Mutational analysis of a nanobody designed against a bacterial DUF2200 protein

The starting design was a 125-residue nanobody (VHH) modelled against a bacterial DUF2200 domain-containing protein, with its CDR3 loop lying across the target's helices and part of its framework beside a target loop. All structures and binding outcomes described here were computed by a structure prediction model, and none was measured. Residues are numbered sequentially along each chain, not by an antibody scheme.

Target sequence: MIEHKIFTMNFANIYSLYIKKITKKGRTIDELHDLIYWLTGFDGASLDEILKKQVSFRDFFHIAPALNPERHKIKGSICGIKIESISDPLMKEIRYLDKIVDDLAKGKTLERIKTRL

Starting nanobody: EVQLVESGGGLVQPGGSLRLSCAASGFTSDERVTAWFRQAPGKEREGVSGIDINSGSTYYADSVKGRFTISSDNAKNTVYLQMNSLRPEDTAVYYCARMDELGNLLTYPFAADYWGKGTLVTVSS

The two are predicted to dock like this:
């Protein structure tokens, strides 16, 4: 078994989980969107479209217009695993997104999240 | 203050049993789901079992179905995982987690809002 079940999960459900995580910590949906746009190259219209299409997590990253090369600087642990140690490329993309959402929920500014300072 | 405390881990022979406990405090009624995850060295956390403490609805990973039983004692704010017929592949640190819905629990650990520190279970002959 070489494929993780998360790859086929509906991204719209993941997006809803992200909203709950950041709003519980007083962060805004606009801040979450800013990070998604920064990471993936989506904009408001294209993100809305892929949410309505209920694409998988795999297809979300496949459709992404322009994955930001700065994402490779995202380091550290998420859910008990070091991002640097992940070998599966798609799992690594997912964990980059999880990490910046976690950073937002923990109170980091958008600037700090994007610059990794 | 939100707190999850696991206990009951230990060393056991194959075929043996252990009961894990997850004591919870400081949660609101919105966090209705408690789940067990496990993590072997060098591997990602994987979902084991979950329970909605209000409805009593339960969920099990295929690898533990029929061997593990999850239950809750709401008066004590404690969730139990009864682990029977233990195998060497069950060796891991077991974590309890809390969240507001059962949803993607066993597939996506980032769905959990709160985590305990873990309790080690070693199954060795």
């Amino acid at each position: 078994m070489i494929e993780h079940k998360i790859f086929t999960m509906n991204f719209a459900n993941i997006y809803s989980l992200y909203i709950k995580k950041i709003t519980k910590k007083g962060r805004t949906i606009d801040e979450l969107h800013d990070l998604i746009y920064w990471l993936t190259g989506f904009d408001g219209a294209s993100l809305d479209e892929i949410l309505k299409k209920q694409v998988s997590f795999r297809d979300f990253f496949h459709i992404a217009p322009a994955l930001n090369p700065e994402r490779h600087k995202i380091k550290g642990s998420i859910c008990g695993i070091k991002i640097e140690s992940i070998s599966d490329p798609l799992m690594k993309e997912i964990r980059y997104l999880d990490k910046i959402v976690d950073d937002l929920a923990k109170g980091k500014t958008l600037e700090r999240i994007k610059t990794r300072l | 203050e939100v707190q999850l405390v696991e206990s009951g881990g230990g060393l056991v022979q194959p075929g043996g049993s252990l009961r894990l406990s997850c004591a919870a405090s400081g949660f609101t009624s919105d966090e209705r789901v408690t789940a067990w995850f496990r993590q072997a060295p060098g591997k990602e956390r994987e979902g084991v079992s979950g329970i909605d403490i209000n409805s009593g609805s339960t969920y099990y990973a295929d690898s533990v179905k029929g061997r593990f039983t999850i239950s809750s004692d709401n008066a004590k704010n404690t969730v139990y995982l009864q682990m029977n017929s233990l195998r060497p592949e069950d060796t891991a640190v077991y974590y309890c987690a809390r969240m507001d819905e059962l949803g993607n629990l066993l597939t996506y650990p980032f769905a959990a809002d709160y985590w305990g520190k873990g309790t080690l279970v070693t199954v060795s002959s």

In CDR3, Tyr108 lay against target Ile6, Met9, Ile14 and Leu17 and hydrogen-bonded to target Tyr18 and Asp98, while binder Phe110 and Ala111 covered the adjoining surface. The binder's Glu31, Asp100, Glu101 and Asp113 formed salt bridges along a target helix bearing Lys20, Lys21 and Lys24. Framework residues Gln39, Glu44 and Arg45 met the target loop from Cys79 to Ile81, and Glu44 also paired with target Arg95. Each variant was made from, and compared with, the best design so far, termed the incumbent.

1. The CDR3 mutation F110W gave a predicted loss. Phe110 had fitted among target Tyr18, Lys21, Ile78, Cys79, Asp98, Val101 and Asp102, with its backbone hydrogen-bonded to Lys21. The tryptophan variant could not be placed reliably, so its contacts were unknown, but the larger ring system may have been too bulky for this site. The starting design remained the incumbent.

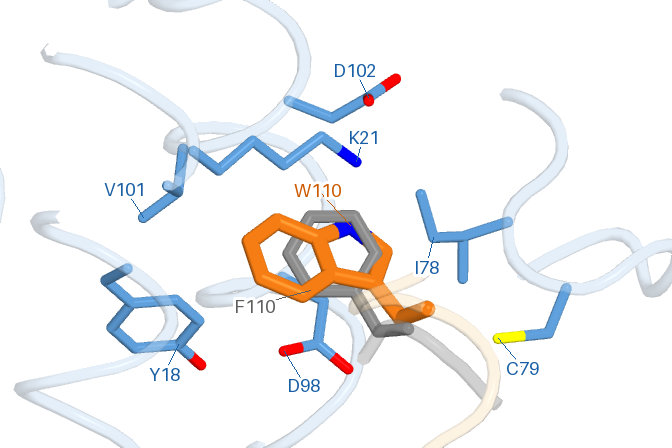
F110W is shown with the old side chain in gray, the new one in orange and target residues, including Tyr18, Lys21, Ile78 and Asp98, in blue. Each close-up shows one of several predicted models, with close polar atoms joined by dashes; the text goes by what most predictions agree on, which may be fewer bonds.

2. With A111V, also in CDR3, predicted affinity was about unchanged. Valine rested on target Leu17 as alanine had. Nearby, binder Tyr108 lost contact with that leucine, binder Phe110 left target Cys79, and the backbone hydrogen bond from binder Ala112 to target Lys21 disappeared. The branched side chain seemed to be accommodated without net benefit, and alanine was retained.

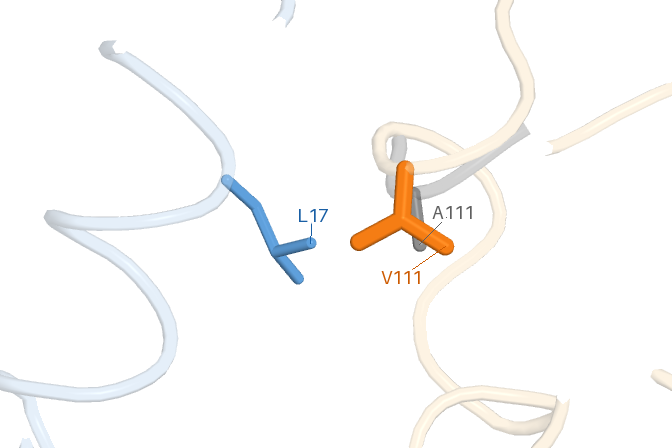
A111V is shown beside target Leu17.

3. The CDR3 variant Y108W was predicted to bind worse and was discarded. Tryptophan kept much of the hydrophobic packing and the hydrogen bond to target Asp98, but lost the contact with target Met9 and the hydrogen bond to target Tyr18. The backbone bonds from binder Phe110 and Ala112 to target Lys21 also vanished, suggesting that the larger ring displaced the neighbouring stretch of loop.

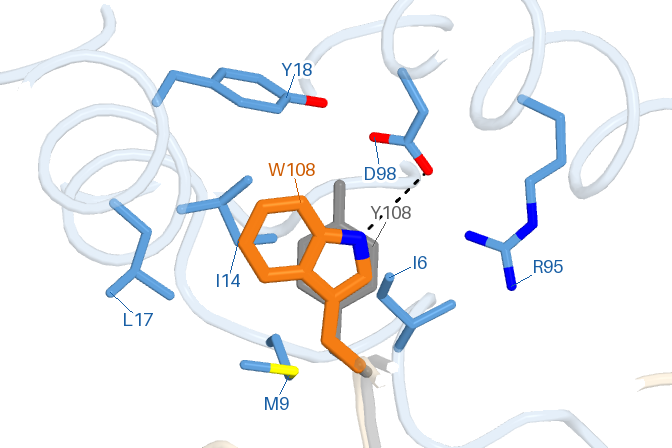
Y108W is drawn among target residues including Ile6, Ile14, Tyr18 and Asp98.

4. Predicted affinity rose with D113I in CDR3. Aspartate had formed salt bridges with target Lys21 and Lys24, whereas isoleucine only grazed them, and binder Asp100 also lost its bridge to Lys24. These contacts did not explain the gain. One possibility is that the salt bridges had poorly repaid the cost of stripping water from the aspartate. This variant became the incumbent.

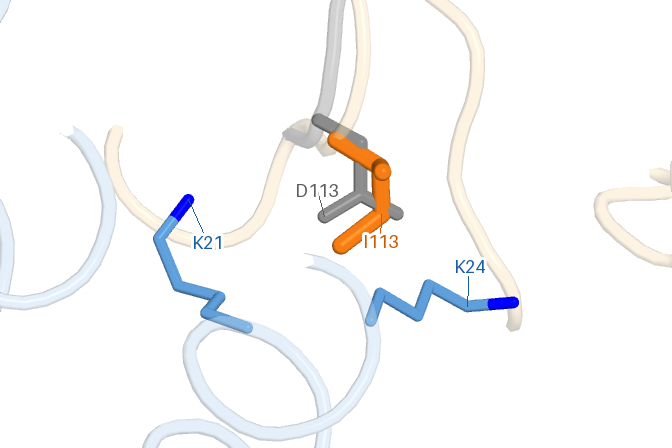
D113I is shown with target Lys21 and Lys24.

5. Combining N104V and Y108L in CDR3 produced a large predicted loss. In the incumbent, Asn104 made only marginal contact with target Met9, while Tyr108 lay against target Ile6 and Ile14 and hydrogen-bonded to target Tyr18 and Asp98. No dependable arrangement of the new complex emerged. Leucine lacks both the ring and the hydroxyl, which made it the likelier cause, although the mutations were not separated. Neither was kept.

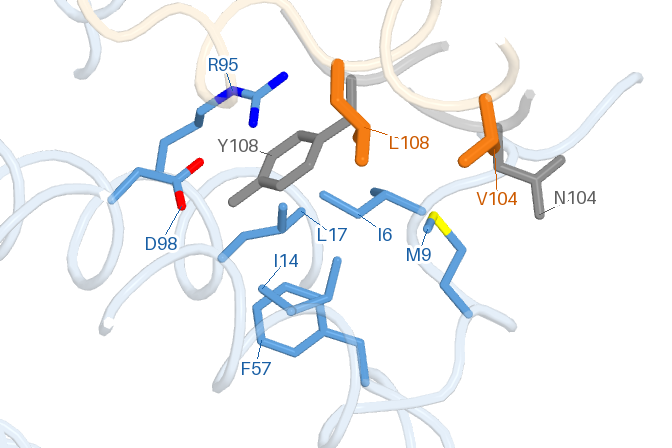
Y108L and N104V appear with target residues including Ile6, Met9, Ile14, Leu17 and Asp98.

6. M99D, near the start of CDR3, brought a predicted gain and was carried forward. Methionine had made no consistent contact, whereas aspartate formed a salt bridge with target Lys20. The interface also shifted: binder Tyr108 reached target Phe57 but lost its hydrogen bond to target Tyr18, and binder Phe110 met target Arg95. At the target loop, binder Gln39 moved its hydrogen bond from the backbone of Gly80 to that of Cys79, which binder Pro109 no longer touched. The added negative charge beside a lysine-rich helix was the simplest explanation for the gain.

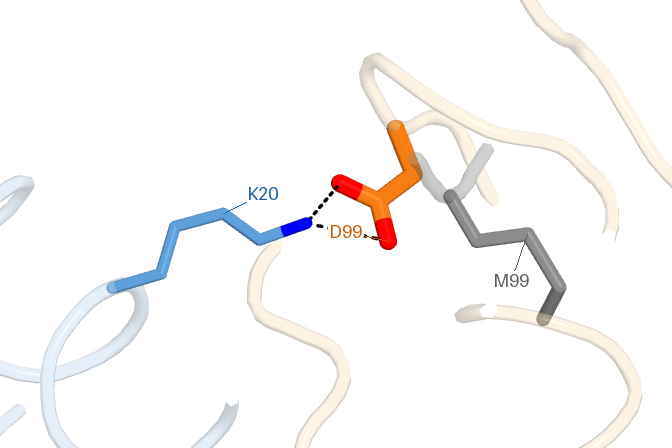
M99D is shown next to target Lys20.

7. Predicted affinity fell sharply when Y108H and A112D were made together in CDR3. The incumbent's Tyr108 contacted target Ile6, Ile14, Tyr18 and Phe57 and hydrogen-bonded to target Arg95 and Asp98, while its Ala112 bonded through the backbone to target Lys21. The variant had no reliable binding geometry. A smaller, more polar histidine may have suited the hydrophobic site poorly, or aspartate may have disturbed the loop. Both were dropped.

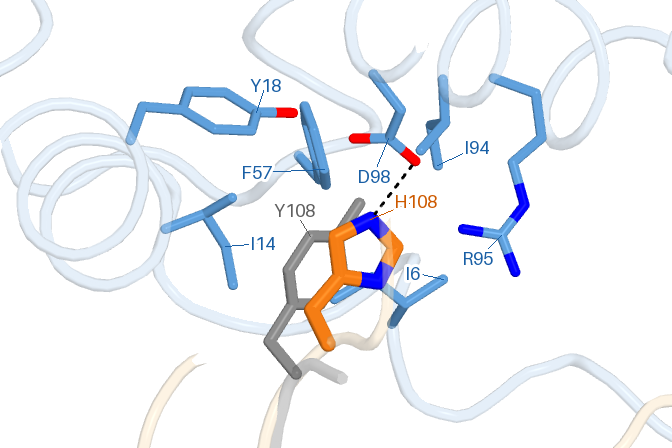
Y108H is shown among target residues including Ile6, Ile14, Tyr18, Phe57 and Asp98.

8. A variant carrying E31D in CDR1 and the reversion I113D in CDR3 was predicted to bind far worse. Asp31 preserved the salt bridge to target Lys24. Binder Ile113, which by now lay along target Lys21, Lys24 and Lys25, gave way to an aspartate that engaged only Lys24, albeit with a salt bridge. Reduced packing against the lysines was a plausible cause, though this pair alone could not establish it. The incumbent stood.

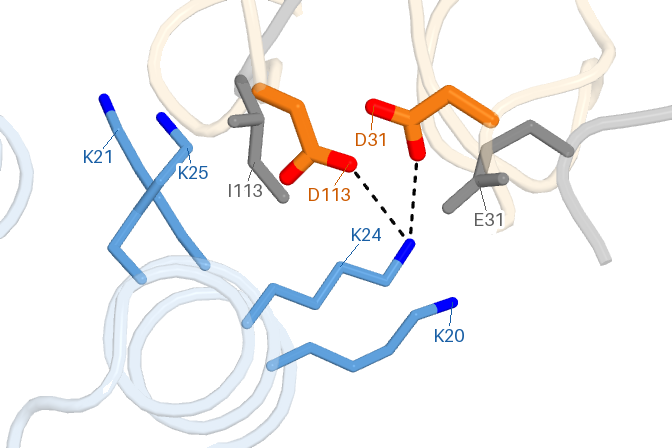
I113D and E31D are drawn with target Lys20, Lys21, Lys24 and Lys25.

9. Y108R in CDR3 led to a large predicted loss and was rejected. Tyrosine had combined packing against target Ile6, Ile14, Tyr18 and Phe57 with hydrogen bonds to target Arg95 and Asp98, and with arginine the binder could not be positioned with confidence. Although arginine might in principle pair with Asp98, its flexible, charged side chain was probably a poor substitute for an aromatic ring in such nonpolar surroundings.

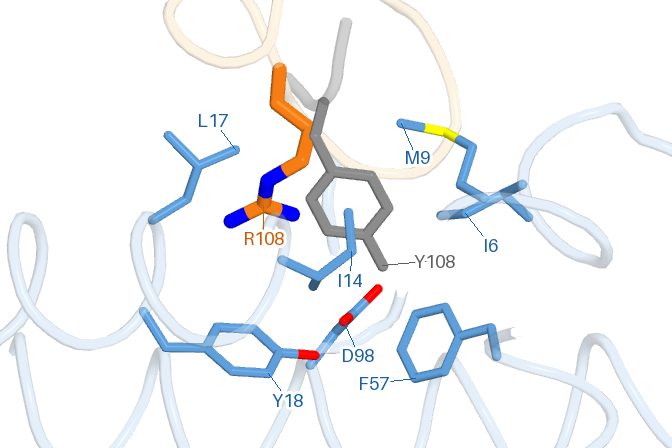
Y108R appears with target residues including Ile6, Ile14, Tyr18, Phe57 and Asp98.

10. Y114M, at the end of CDR3, left predicted affinity essentially level. Tyrosine had touched target Lys24, whereas methionine found no lasting partner. Other contacts were exchanged: binder Asp100 switched from target Lys20 to Lys24, binder Ile113 from target Lys21 to Lys20, and binder Gln39 returned to target Gly80. The tyrosine contact thus appeared dispensable, but the mutation offered no advantage and was not adopted.

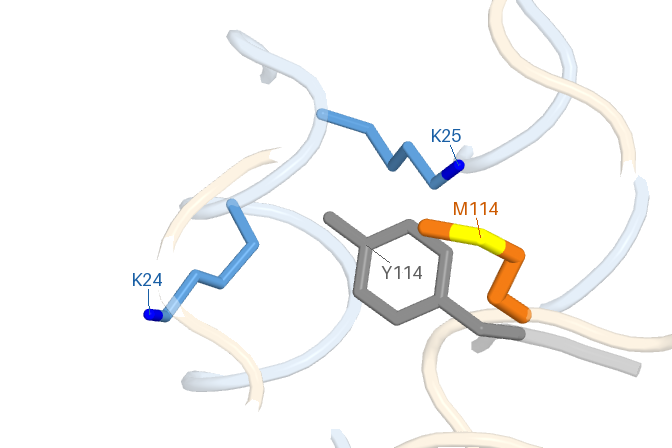
Y114M is shown with target Lys24 and Lys25.

11. The CDR3 variant F110Y was predicted to bind better. Tyrosine preserved the backbone hydrogen bond to target Lys21 and the packing against target Ile78, Cys79, Arg95 and Asp98. It gave up contact with target Ile81 but added a hydrogen bond to Arg95. The site apparently welcomed a polar tip on a single ring, although it had not suited the bulkier tryptophan. F110Y joined D113I and M99D in the incumbent.

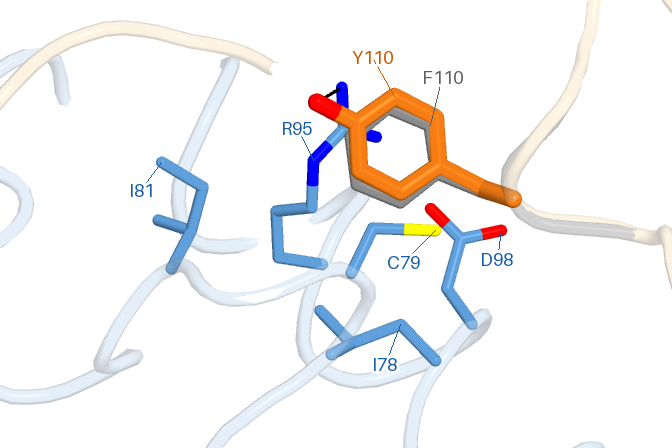
F110Y is drawn among target Ile78, Cys79, Ile81, Arg95 and Asp98.

12. I53T in CDR2 made no appreciable difference to predicted affinity. Neither isoleucine nor threonine maintained contact with the target, consistent with a position outside the interface where a smaller, more polar side chain mattered little. The incumbent was unchanged.

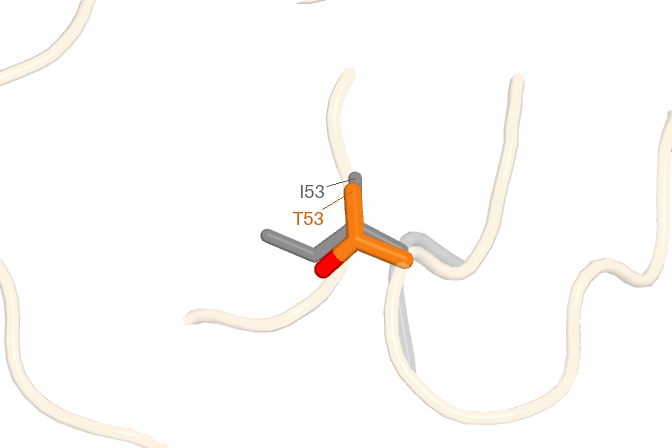
I53T is shown with no target residue near enough to be drawn.

13. Predicted affinity fell with E31L in CDR1. Glutamate had formed a salt bridge with target Lys24, which leucine merely brushed. Binder Asp30 took up a bridge to the same lysine, but evidently did not compensate. The result suggested that negative charge was useful at binder position 31 itself, and glutamate was retained.

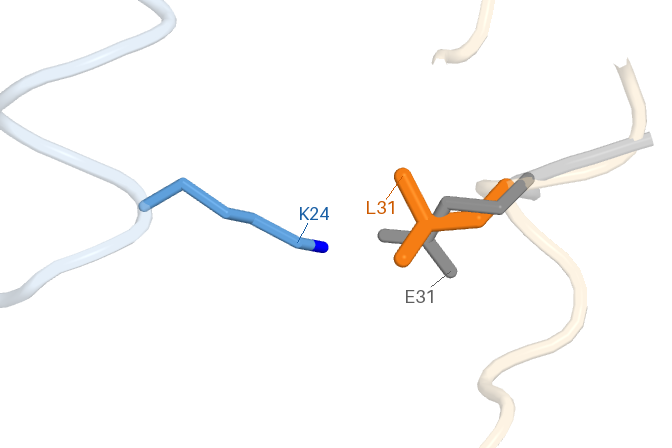
E31L appears beside target Lys24.

14. The CDR3 reversion I113D, now made alone, caused a large predicted loss. Isoleucine had lain against target Lys21, Lys24 and Lys25. Aspartate kept contact with Lys21 and formed a salt bridge with Lys25, but left Lys24. Binder Asp99 gained a bridge to target Lys24 and binder Tyr114 reached target Lys25, while binder Gln39 lost its bond to target Cys79. Lysine carries a long hydrocarbon stem beneath its charge, and covering those stems seemed more valuable here than adding ion pairs. Ile113 stayed, and its removal was probably enough to account for variant 8.

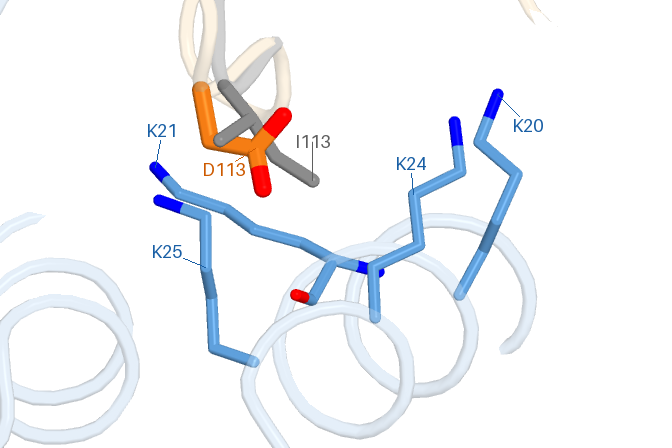
I113D is shown with target Lys20, Lys21, Lys24 and Lys25.

15. With D30Y in CDR1 and A112I in CDR3, the nanobody was predicted to bind much worse. Asp30 had only skirted target Lys24, and tyrosine made no stable contact. Ile112 lacked alanine's backbone hydrogen bond to target Lys21 and scarcely reached that residue. Binder Glu31 also lost its bridge to target Lys24, although binder Tyr108 gained contact with target Tyr18. Either mutation could have loosened the hold on the lysine-rich helix, and neither was carried forward.

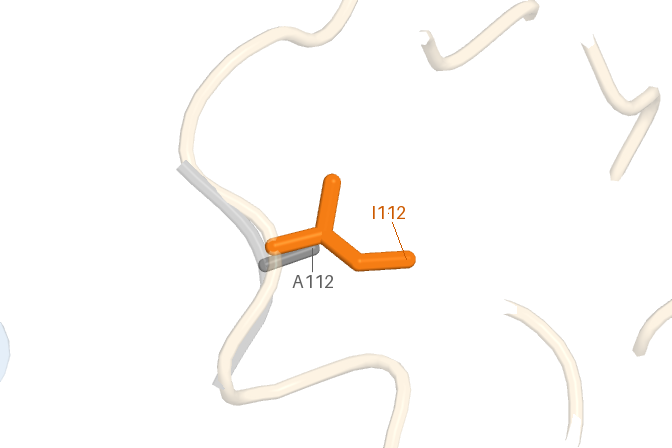
A112I is shown without target residues, none being close enough to draw.

16. Pairing I53T in CDR2 with N104P in CDR3 yielded a predicted gain. Binder position 53 remained out of contact, and proline rested on target Leu17 as asparagine had in the incumbent. Binder Ile113 extended its packing to target Lys20, while binder Trp115 lost contact with target Cys79. Because I53T alone had been neutral in the same background, N104P was the probable source. The contacts offered little explanation, but proline restricts the backbone and may have steadied the loop in its bound shape. Both mutations entered the incumbent.

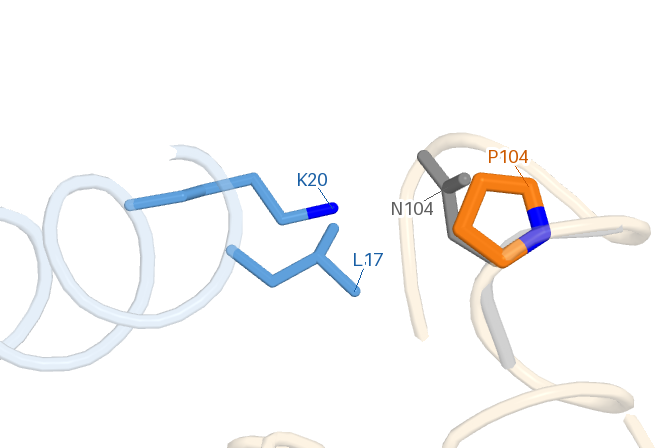
N104P is drawn with target Leu17 and Lys20.

17. Predicted affinity fell steeply with A111E in CDR3. Alanine had nestled against target Leu17 and Tyr18, and the variant yielded no trustworthy model of the complex. Since valine had been tolerated, the likely difficulty was fitting a longer, charged side chain into a close nonpolar contact, despite the lysines nearby. Alanine was kept.

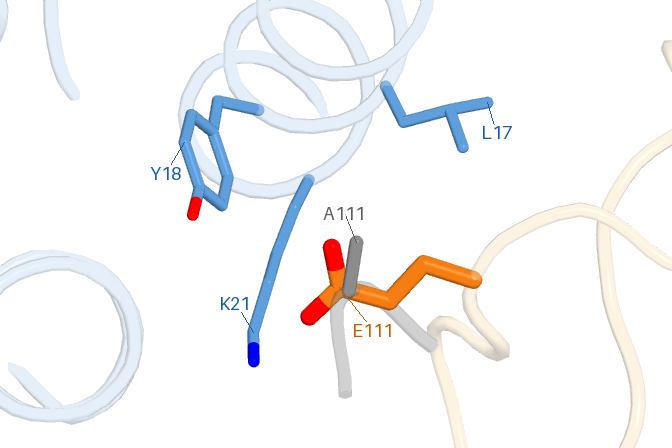
A111E, laid onto the earlier design's pose, is shown with target Leu17, Tyr18 and Lys21.

18. E31D in CDR1 together with D100E in CDR3 was predicted to bind about as well as the incumbent. Asp31 kept the salt bridge to target Lys24, Glu100 paired with that lysine in place of target Lys20, and binder Tyr114 also came into contact with Lys24. Flexible lysines can adapt to acids of different length, so charge seemed to matter more than reach at these positions. The pair was not adopted.

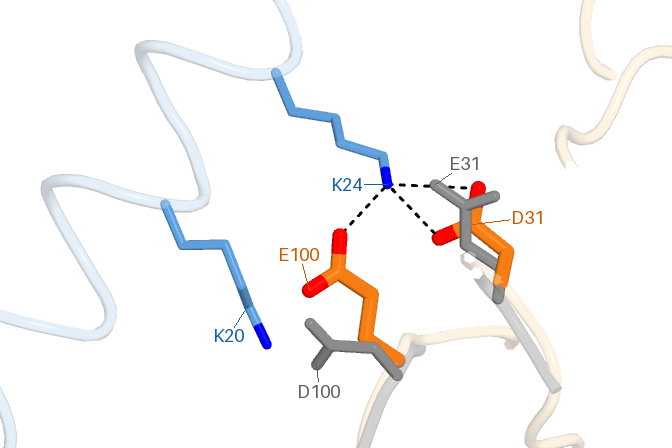
D100E and E31D appear with target Lys20 and Lys24.

The best design overall was variant 16, carrying I53T, M99D, N104P, F110Y and D113I. It was predicted to bind far better than the starting nanobody, and its interface was modelled with confidence.

Final nanobody: EVQLVESGGGLVQPGGSLRLSCAASGFTSDERVTAWFRQAPGKEREGVSGIDTNSGSTYYADSVKGRFTISSDNAKNTVYLQMNSLRPEDTAVYYCARDDELGPLLTYPYAAIYWGKGTLVTVSS

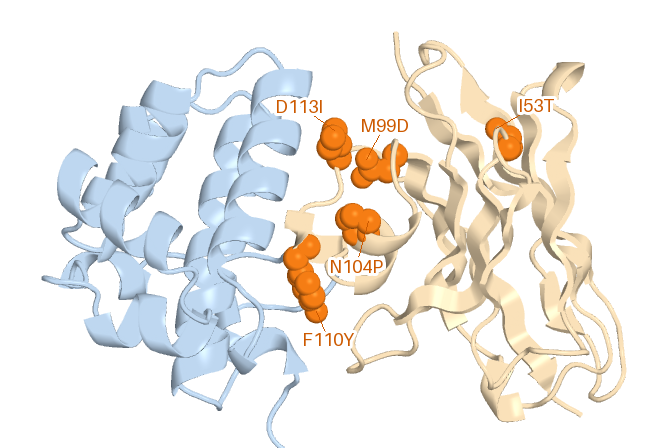
The whole final complex is shown with the target in pale blue, the binder in pale orange and the side chains that differ from the start as orange spheres.

Taken together, the predictions favored an interface centred on tyrosines at binder positions 108 and 110. Tyr108 lay against target Ile6, Ile14 and Phe57 and hydrogen-bonded to target Asp98, while Tyr110 covered target Ile78 and Cys79 and hydrogen-bonded to target Arg95. Beside them, a small nonpolar residue suited binder position 111, against target Leu17 and Tyr18, and alanine at 112 preserved a backbone bond to target Lys21. Proline at binder position 104 probably helped, and framework Gln39, Glu44 and Arg45 supplied further contacts that were never tested by mutation.

Along the target's lysine-rich helix, the predictions favored acidic residues at binder positions 31 and 99 and accepted either acid at 100, but preferred hydrophobic isoleucine to aspartate at 113. They disfavored tryptophan at 108 or 110, every variant that replaced Tyr108, glutamate at 111, removal of the charge at 31, and the combination of bulkier residues at 30 and 112. In these models, the target's lysines called for both opposite charge at their tips and nonpolar packing along their stems.